# A nanobody against the helical face of an Hpt domain

A histidine on an exposed helix is the signature of Hpt domains, which use it to relay phosphoryl groups. The target here is an Hpt domain-containing protein from a Campylobacteraceae bacterium, and the binder is a nanobody with recognition loops CDR1, CDR2 and CDR3.

Target sequence: MKIDIESLAAKLGFENEEVAMLLEMFLETAHASMQALKVAIEMDDFDAIREHAHSIKGSAANLTLEPLYLAAKTLEEAAKAQQAIDYMQHYAQLEALISEISVPEVI

Starting nanobody: QVQLQESGGGLVQAGGSLRLSCVASGRTFDLDLIVWFRQAPGKERKFVAAIIGVATYYAESVKGRFTISRDNAKNTVHLQMNSLKPEDTAVYYCHSNGLDEGEDYWGKGTQVTVSS

Here is the predicted structure of the unmutated complex.
Amino acid sequence: MKIDIESLAAKLGFENEEVAMLLEMFLETAHASMQALKVAIEMDDFDAIREHAHSIKGSAANLTLEPLYLAAKTLEEAAKAQQAIDYMQHYAQLEALISEISVPEVI
Amino acid sequence: QVQLQESGGGLVQAGGSLRLSCVASGRTFDLDLIVWFRQAPGKERKFVAAIIGVATYYAESVKGRFTISRDNAKNTVHLQMNSLKPEDTAVYYCHSNGLDEGEDYWGKGTQVTVSS
Repeated sequence: MKIDIESLAAKLGFENEEVAMLLEMFLETAHASMQALKVAIEMDDFDAIREHAHSIKGSAANLTLEPLYLAAKTLEEAAKAQQAIDYMQHYAQLEALISEISVPEVI
Repeated sequence: QVQLQESGGGLVQAGGSLRLSCVASGRTFDLDLIVWFRQAPGKERKFVAAIIGVATYYAESVKGRFTISRDNAKNTVHLQMNSLKPEDTAVYYCHSNGLDEGEDYWGKGTQVTVSS
């Protein structure tokens, strides 16, 4: 997922530097949320899956990261309904999307 | 229904302090990105400070004077404003995400006026 800093800054009313910094903050905390999500999936803990997916969804929404928002929303809704889907496949999709976010550097 | 409400604004002399609060009802936002903005009359809204999880970030104009913090027990985010200047005069808003249906959350704003 390629991030257009200038578009986000104009849309949100931020300076480009501020958006870049917010993206860096998001990436640092997203890795922690992803680790917790992986554990929740391994434990079949649907409430925890839902909560961590919800958190990623909320942060993605604030930063207008639509592909990530939609992927997290799908996982949250599946866990809320305790659907029998491949949660690890959806986790891998989230991980791939997050890894594609770059603010001068690859995370 | 989620609602955000700011409080703690007021009139203060330059060099003084105020503590703003942003209270959410309807859901927890302890992992959400919460942003404080301010808007002076006739000016564009400007970023002040942000918090996500335990990570915090500040606009250069307030760094060292303002501290953003979160109290998860009360579902509240605070903005401690020290060493206030007349240039800090504005309506201060808190914001949470808005791409999900019914989740674009802004407070009504709280007025901060710093007299010289």

Residues are numbered sequentially along each chain, not by an antibody scheme. Every structure and every effect on binding described here is computed rather than measured. Each variant is made from the working design, the best nanobody so far, and compared with it.

## The recognition loops

The first variant combines L33N in CDR1, T56W in CDR2 and L99Y in CDR3. The starting nanobody cannot be placed reliably on the target, so the old residues have no assignable partners. The combination is predicted to impair binding. Its placement is also uncertain, leaving no structural explanation.

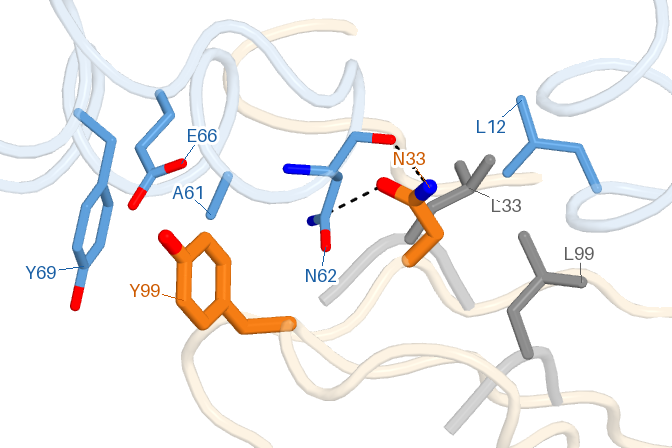
L33N and L99Y near target A61, N62 and Y69, with the old binder laid onto the new pose, old side chains gray, new ones orange and target residues blue. In every panel, a dashed line is a polar contact in that particular model; the description keeps to bonds found in a majority of the models.

R27K and L33T in CDR1 come next, together with L99I in CDR3, again at positions without known contacts. This variant comes out behind in the prediction. No dependable pose emerges, and the starting sequence remains the working design.

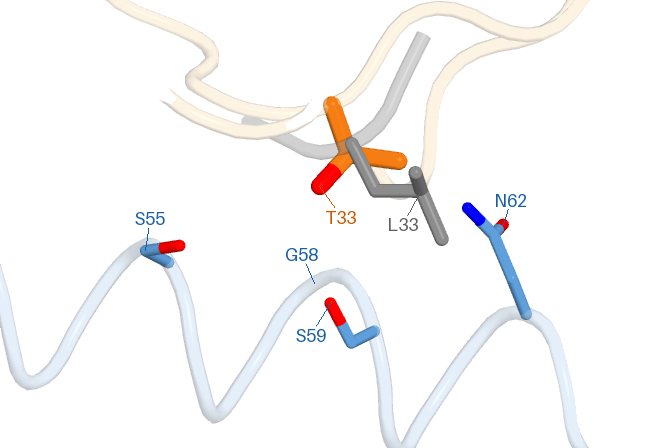
L33T near target S55, G58, S59 and N62, with the old binder laid onto the new pose.

N97D turns a CDR3 amide, its partners unknown, into an acid of similar shape. The change is computed to be unfavorable. Negative charge may be unwelcome here, but there is no trustworthy geometry to show why.

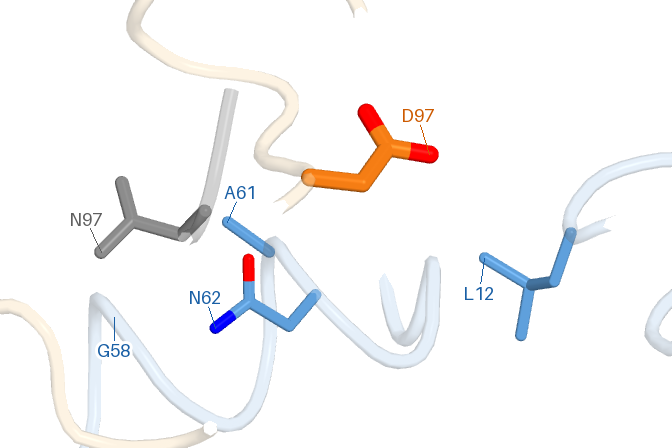
N97D beside target L12, G58, A61 and N62.

Another variant joins I52L and Y57R in CDR2 with N97S in CDR3, replacing residues whose contacts are likewise undefined. The modelled interaction gets far stronger, and this becomes the working design. A definite pose now appears. Binder L52 lies against target M25, F26 and S59, and its backbone hydrogen-bonds to target T29. Binder R57 rests on target M21 and M25 and forms a salt bridge with E28, while binder S97 exchanges hydrogen bonds with target N62. Nonpolar packing flanked by directional polar contacts plausibly fixes the orientation, although this variant cannot apportion the credit.

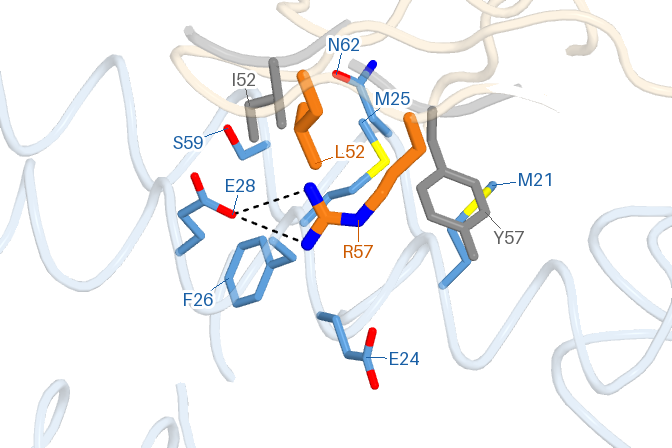
I52L and Y57R with target M21, M25, F26, E28 and S59.

## Around target T29 and N62

A55K lengthens a CDR2 alanine that sits against target M25 and E28. It is predicted to be very harmful. The lysine only grazes these residues and T29, and binder L52 and V54 lose their backbone bonds to target T29. The framework gains contacts, but binder E44 also approaches the like-charged target E15. The longer side chain seems to shift the whole nanobody.

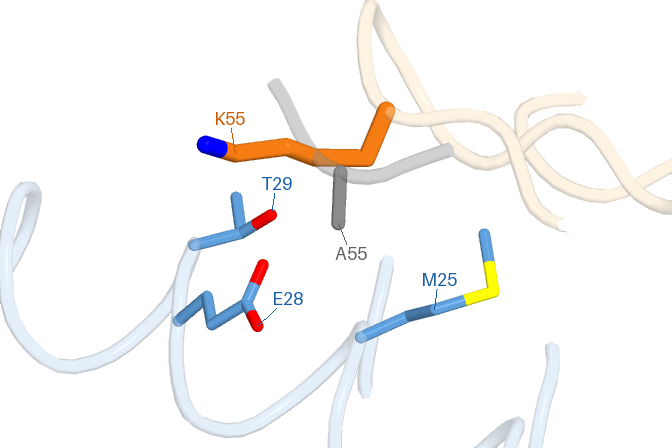
A55K beside target M25, E28 and T29.

In CDR1, D32H replaces an aspartate whose backbone bonds to target N62. The change is predicted to improve binding and is carried forward. The histidine settles against target G58, and the backbone of binder A55 gains a bond to target T29. Glycine leaves an open patch on a helix, which a flat ring probably covers better than a small carboxylate does.

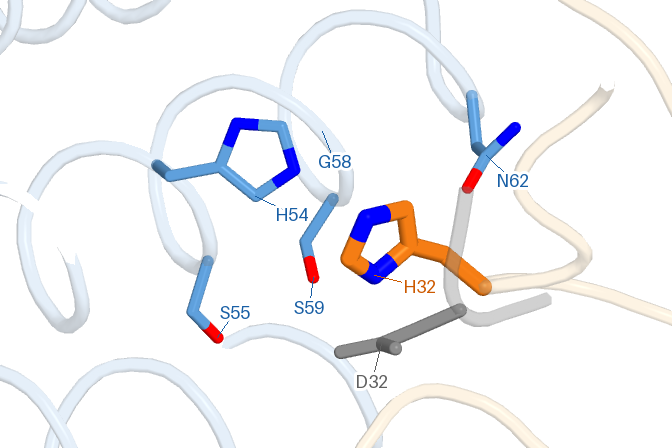
D32H among target H54, S55, G58 and N62.

G98D gives a side chain to a CDR3 glycine that lightly brushes target A61 and T64. The modelled interaction gets weaker. The aspartate makes only marginal contact with target A61, so it may restrict the loop and add a charge without earning anything back.

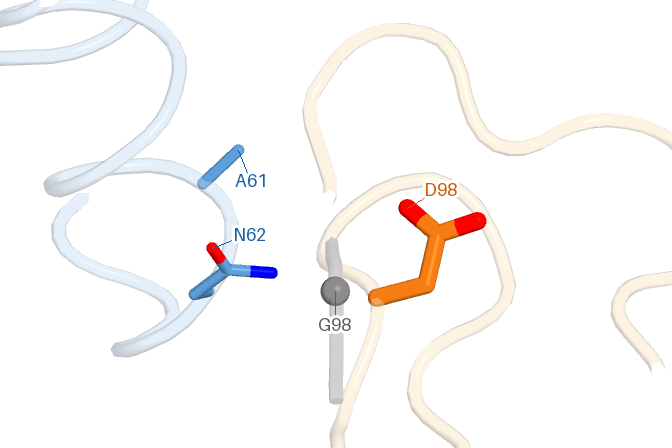
G98D next to target A61 and N62.

## The methionine patch and its acidic edge

R57K alters the CDR2 arginine that lies across target M21 and M25 and pairs with E28. Binding is predicted to be severely impaired. Lysine keeps the methionine contacts but loses the salt bridge, and binder V54 and A55 lose their bonds to target T29. Positive charge alone appears insufficient: arginine's longer reach and broad guanidinium group probably let it cover the patch and meet the acid at once.

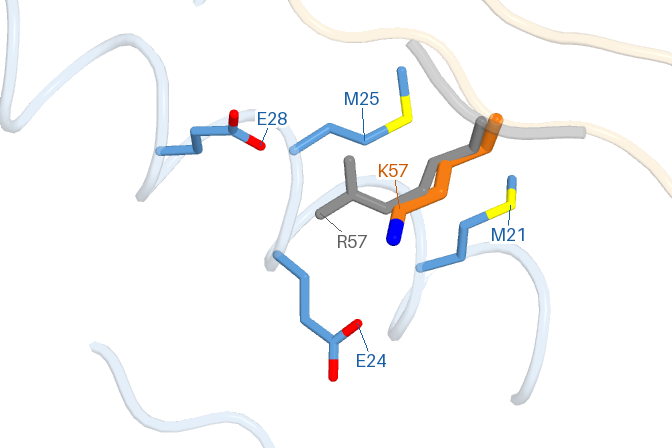
R57K with target M21, M25 and E28.

L33M exchanges a CDR1 leucine that touches target N62 and bonds to it through the backbone. The change is predicted to be harmless, with no clear gain, so leucine stays. Methionine preserves these contacts and also reaches target L22. The cost of ordering a more flexible chain may offset the added packing.

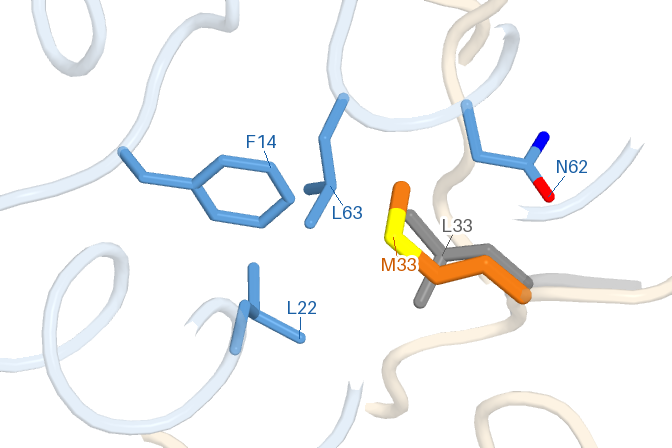
L33M among target F14, L22, N62 and L63.

L52M makes the same exchange in CDR2, where leucine meets target M25, F26 and S59 and its backbone bonds to T29. The variant comes out level in the prediction and is not adopted. Methionine keeps those partners and adds target L63, while binder H32 and L33 pick up target S55 and L22, respectively. Either nonpolar chain seems to fill this space adequately.

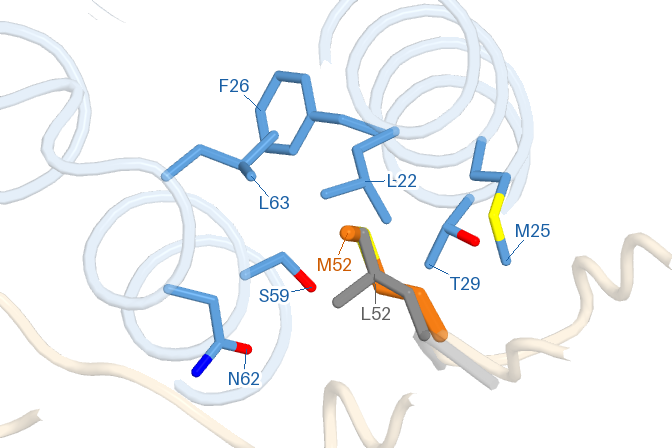
L52M surrounded by target M25, F26, S59 and L63.

## The surface from target G58 to L12

H32D in CDR1 is combined with S97T and G98D in CDR3. Beforehand, the histidine covers target G58, the serine bonds with N62 and the glycine skims A61 and T64. The set is computed to be strongly unfavorable. Binder D32 scarcely reaches target N62, binder T97 trades the serine's bonds for packing against target L12, and binder D98 finds no lasting partner. The backbone link from binder L99 to target A61 also disappears. Aspartate has already fared worse at both 32 and 98, so the threonine's share is unclear.

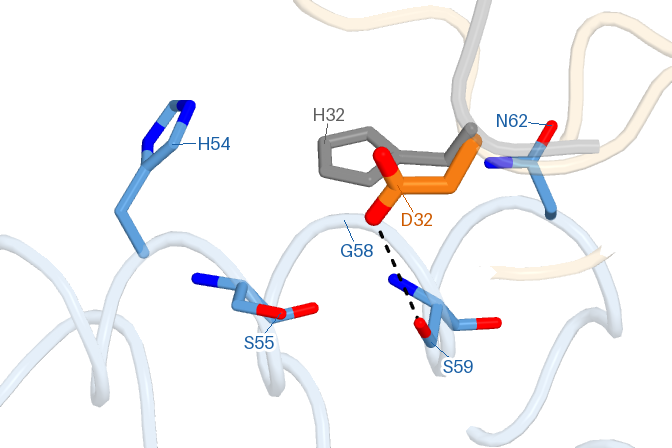
H32D near target H54, G58, S59 and N62.

## CDR2 along target M25, E28 and T29

A50F and V54R in CDR2 are tried with S97T in CDR3. The alanine touches target M25, the valine contacts T29 and bonds to it through the backbone, and the serine engages N62. This variant falls far behind in the prediction. Phenylalanine spreads over target M21, L22 and M25, but arginine has no stable contact and threonine again leaves N62 for L12. Binder A55 also lets go of target E28 and T29. These losses probably outweigh the added packing, though no single change can be blamed.

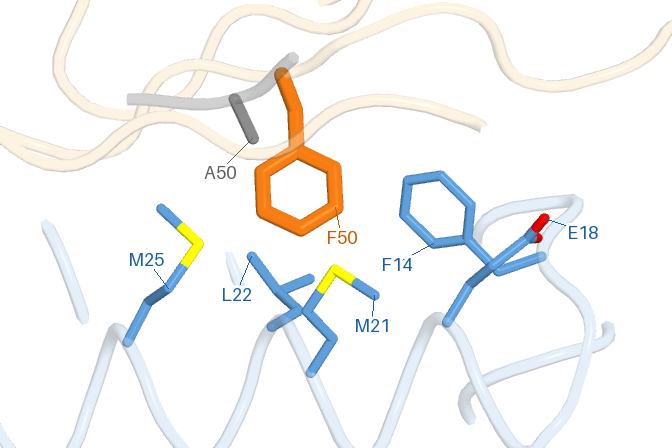
A50F facing target F14, M21, L22 and M25.

A55Y places an aromatic ring where the CDR2 alanine fits against target M25 and E28, its backbone bonded to T29. The modelled interaction gets much weaker. Tyrosine contacts target E28 and T29, but binder L52 and V54 lose their bonds to that threonine, and L52 leaves target S59. New contacts between binder D100 and target Y69 do not compensate. Together with the lysine result, this suggests that position 55 has room for only a small residue.

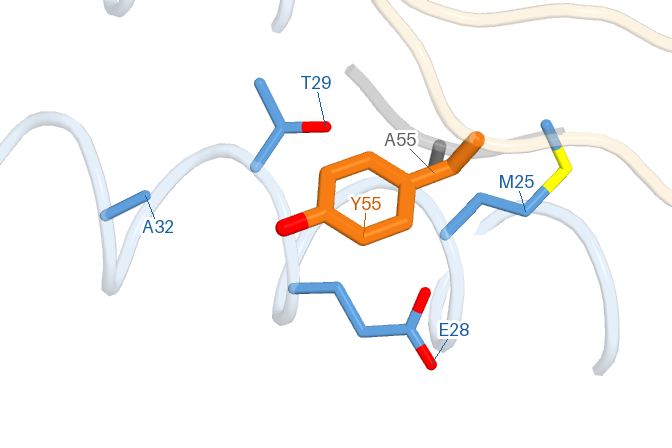
A55Y against target M25, E28 and T29.

G53Y replaces a CDR2 glycine in glancing contact with target T29. It is predicted to be harmful. Tyrosine lies against target T29 and S55 and bonds to the backbone of S55, while binder L52 and V54 lose their bonds to target T29. The rigid ring may displace the loop at a greater cost than its own contacts repay.

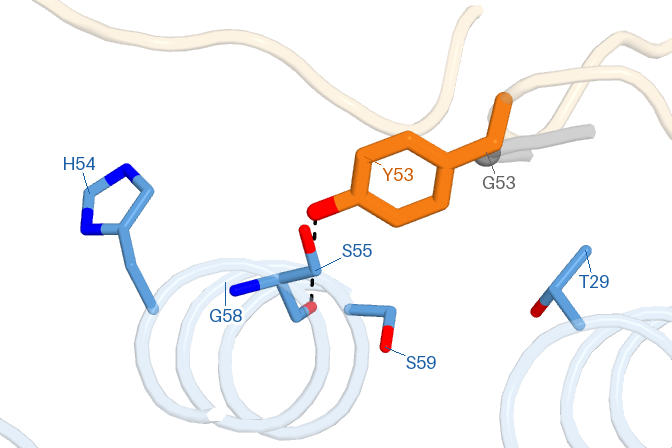
G53Y with target T29, H54, S55 and S59.

R57S shortens the CDR2 arginine that spans target M21, M25 and E28. The change is computed to be highly unfavorable. Serine still touches the methionines, but the salt bridge is gone, as are the bonds from binder L52 and V54 to target T29. As with lysine, the likeliest cause is the lost pairing with target E28.

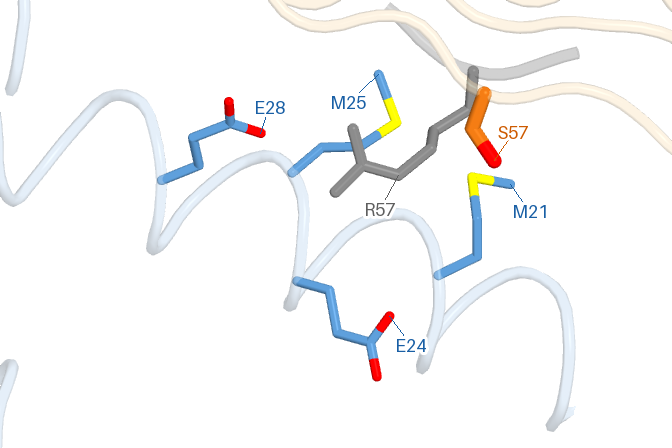
R57S beside target M21, M25 and E28.

## The turn around target L12 and F14

The next variant carries L33I in CDR1, T56S in CDR2 and H95V in CDR3. The leucine contacts target N62, the threonine grazes M25, and the histidine rests on F14 while bonding to the backbone of L12. Together the changes are predicted to impair binding greatly. Isoleucine keeps target N62 and adds L22, serine still grazes M25, and valine retains F14 without the hydrogen bond. That missing bond is a plausible cause, but H95V is not tested alone.

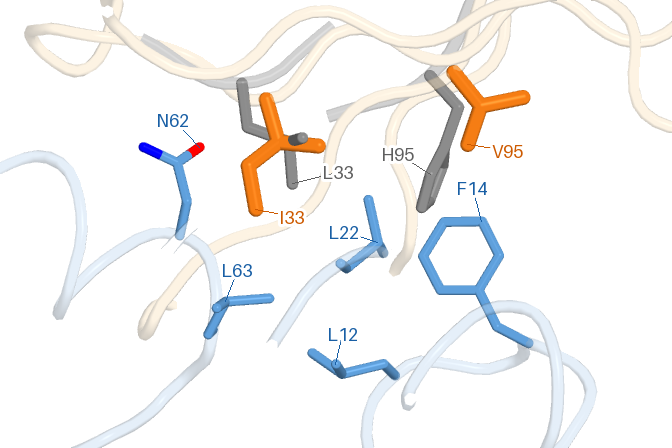
L33I and H95V with target L12, F14, L22 and N62.

D104N neutralizes a CDR3 aspartate that only just reaches target L12. The change is predicted to be helpful and joins the working design. Asparagine sits against target L12 and bonds to the backbone of K11. An amide can donate a hydrogen bond to a backbone carbonyl whereas a carboxylate cannot, which probably explains the gain.

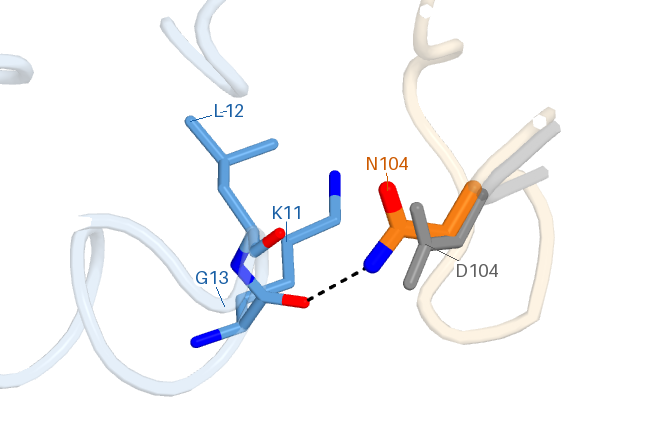
D104N alongside target K11, L12 and G13.

## The helix bearing target H54

F29D and L31V in CDR1 accompany G53L in CDR2. Neither old CDR1 residue holds a steady contact, and the glycine merely brushes target T29. The variant comes out ahead in the prediction, and all three changes are kept. Binder L53 packs against target T29, binder V31 skims target N62, and the backbone of binder D29 bonds to target H54. Binder D30 switches its bonding from target H54 to N62, while binder H32 gains contact with target H54 and a bond to the backbone of S55.

The benefit may come from a reseated CDR1, the new leucine or both. Binder L52 and V54 lose their bonds to target T29 here too, so that loss alone is an incomplete explanation for the earlier setbacks.

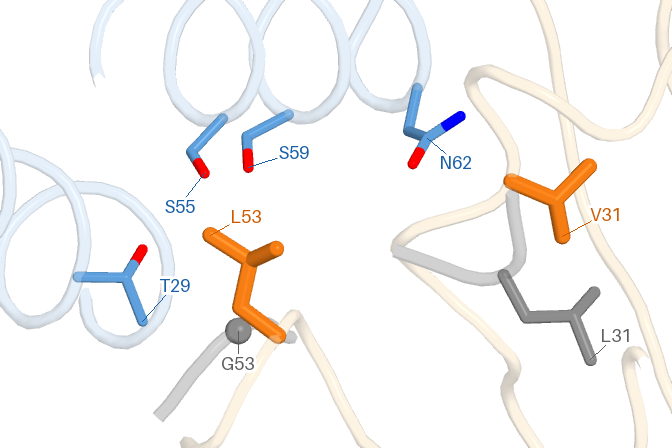
G53L and L31V near target T29, S55, S59 and N62.

D30S replaces the CDR1 aspartate whose backbone now bonds to target N62. The modelled interaction is essentially unchanged, and the working design keeps aspartate. Serine makes the same bond, suggesting that the main chain matters more here than the side chain.

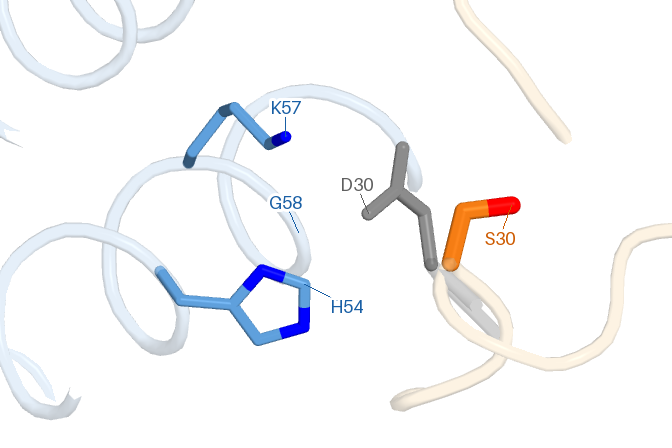
D30S near target H54, K57 and G58.

## The assembled interface

The best design overall carries F29D, L31V, D32H, I52L, G53L, Y57R, N97S and D104N. Its interface is modelled with confidence, and it is predicted to bind far better than the starting nanobody.

Final sequence: QVQLQESGGGLVQAGGSLRLSCVASGRTDDVHLIVWFRQAPGKERKFVAAILLVATRYAESVKGRFTISRDNAKNTVHLQMNSLKPEDTAVYYCHSSGLDEGENYWGKGTQVTVSS

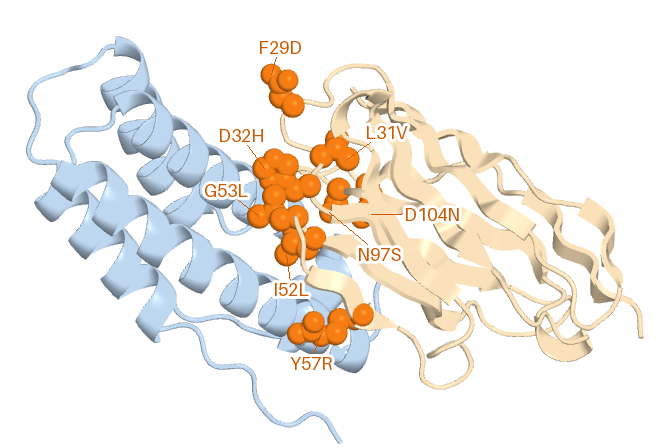
The final complex, with the target pale blue, the binder pale orange and side chains that differ from the start as orange spheres.

## What this target wants from a binder

The predictions favor nonpolar cover for target M21, L22, M25 and F26, supplied by binder L33, F47, A50, L52 and A55. Methionine serves about as well as leucine at 33 and 52. The clearest preferences are arginine at binder position 57, paired with target E28, and a small residue at 55. Leucine at 53 is accommodated against target T29, at least alongside the CDR1 changes.

Around this patch, the predictions favor histidine at binder position 32 over target G58, and a neutral hydrogen-bond donor at 104 facing the backbone of target K11. Target N62 is held by the CDR1 backbone and the small, polar binder S97. Binder L99 lies along target A61, T64, E66 and Y69, and the rings of binder F37 and H95 meet target F14, although none of these three binder residues is changed in isolation.

The predictions argue against lysine or serine at binder position 57, bulk at 55, tyrosine at 53, and aspartate at 32, 97, 98 or 104. Threonine at 97 and valine at 95 are suspect, but only on the evidence of combined changes. Extra contact is not in itself expected to help: a larger side chain must also leave its neighbors well seated.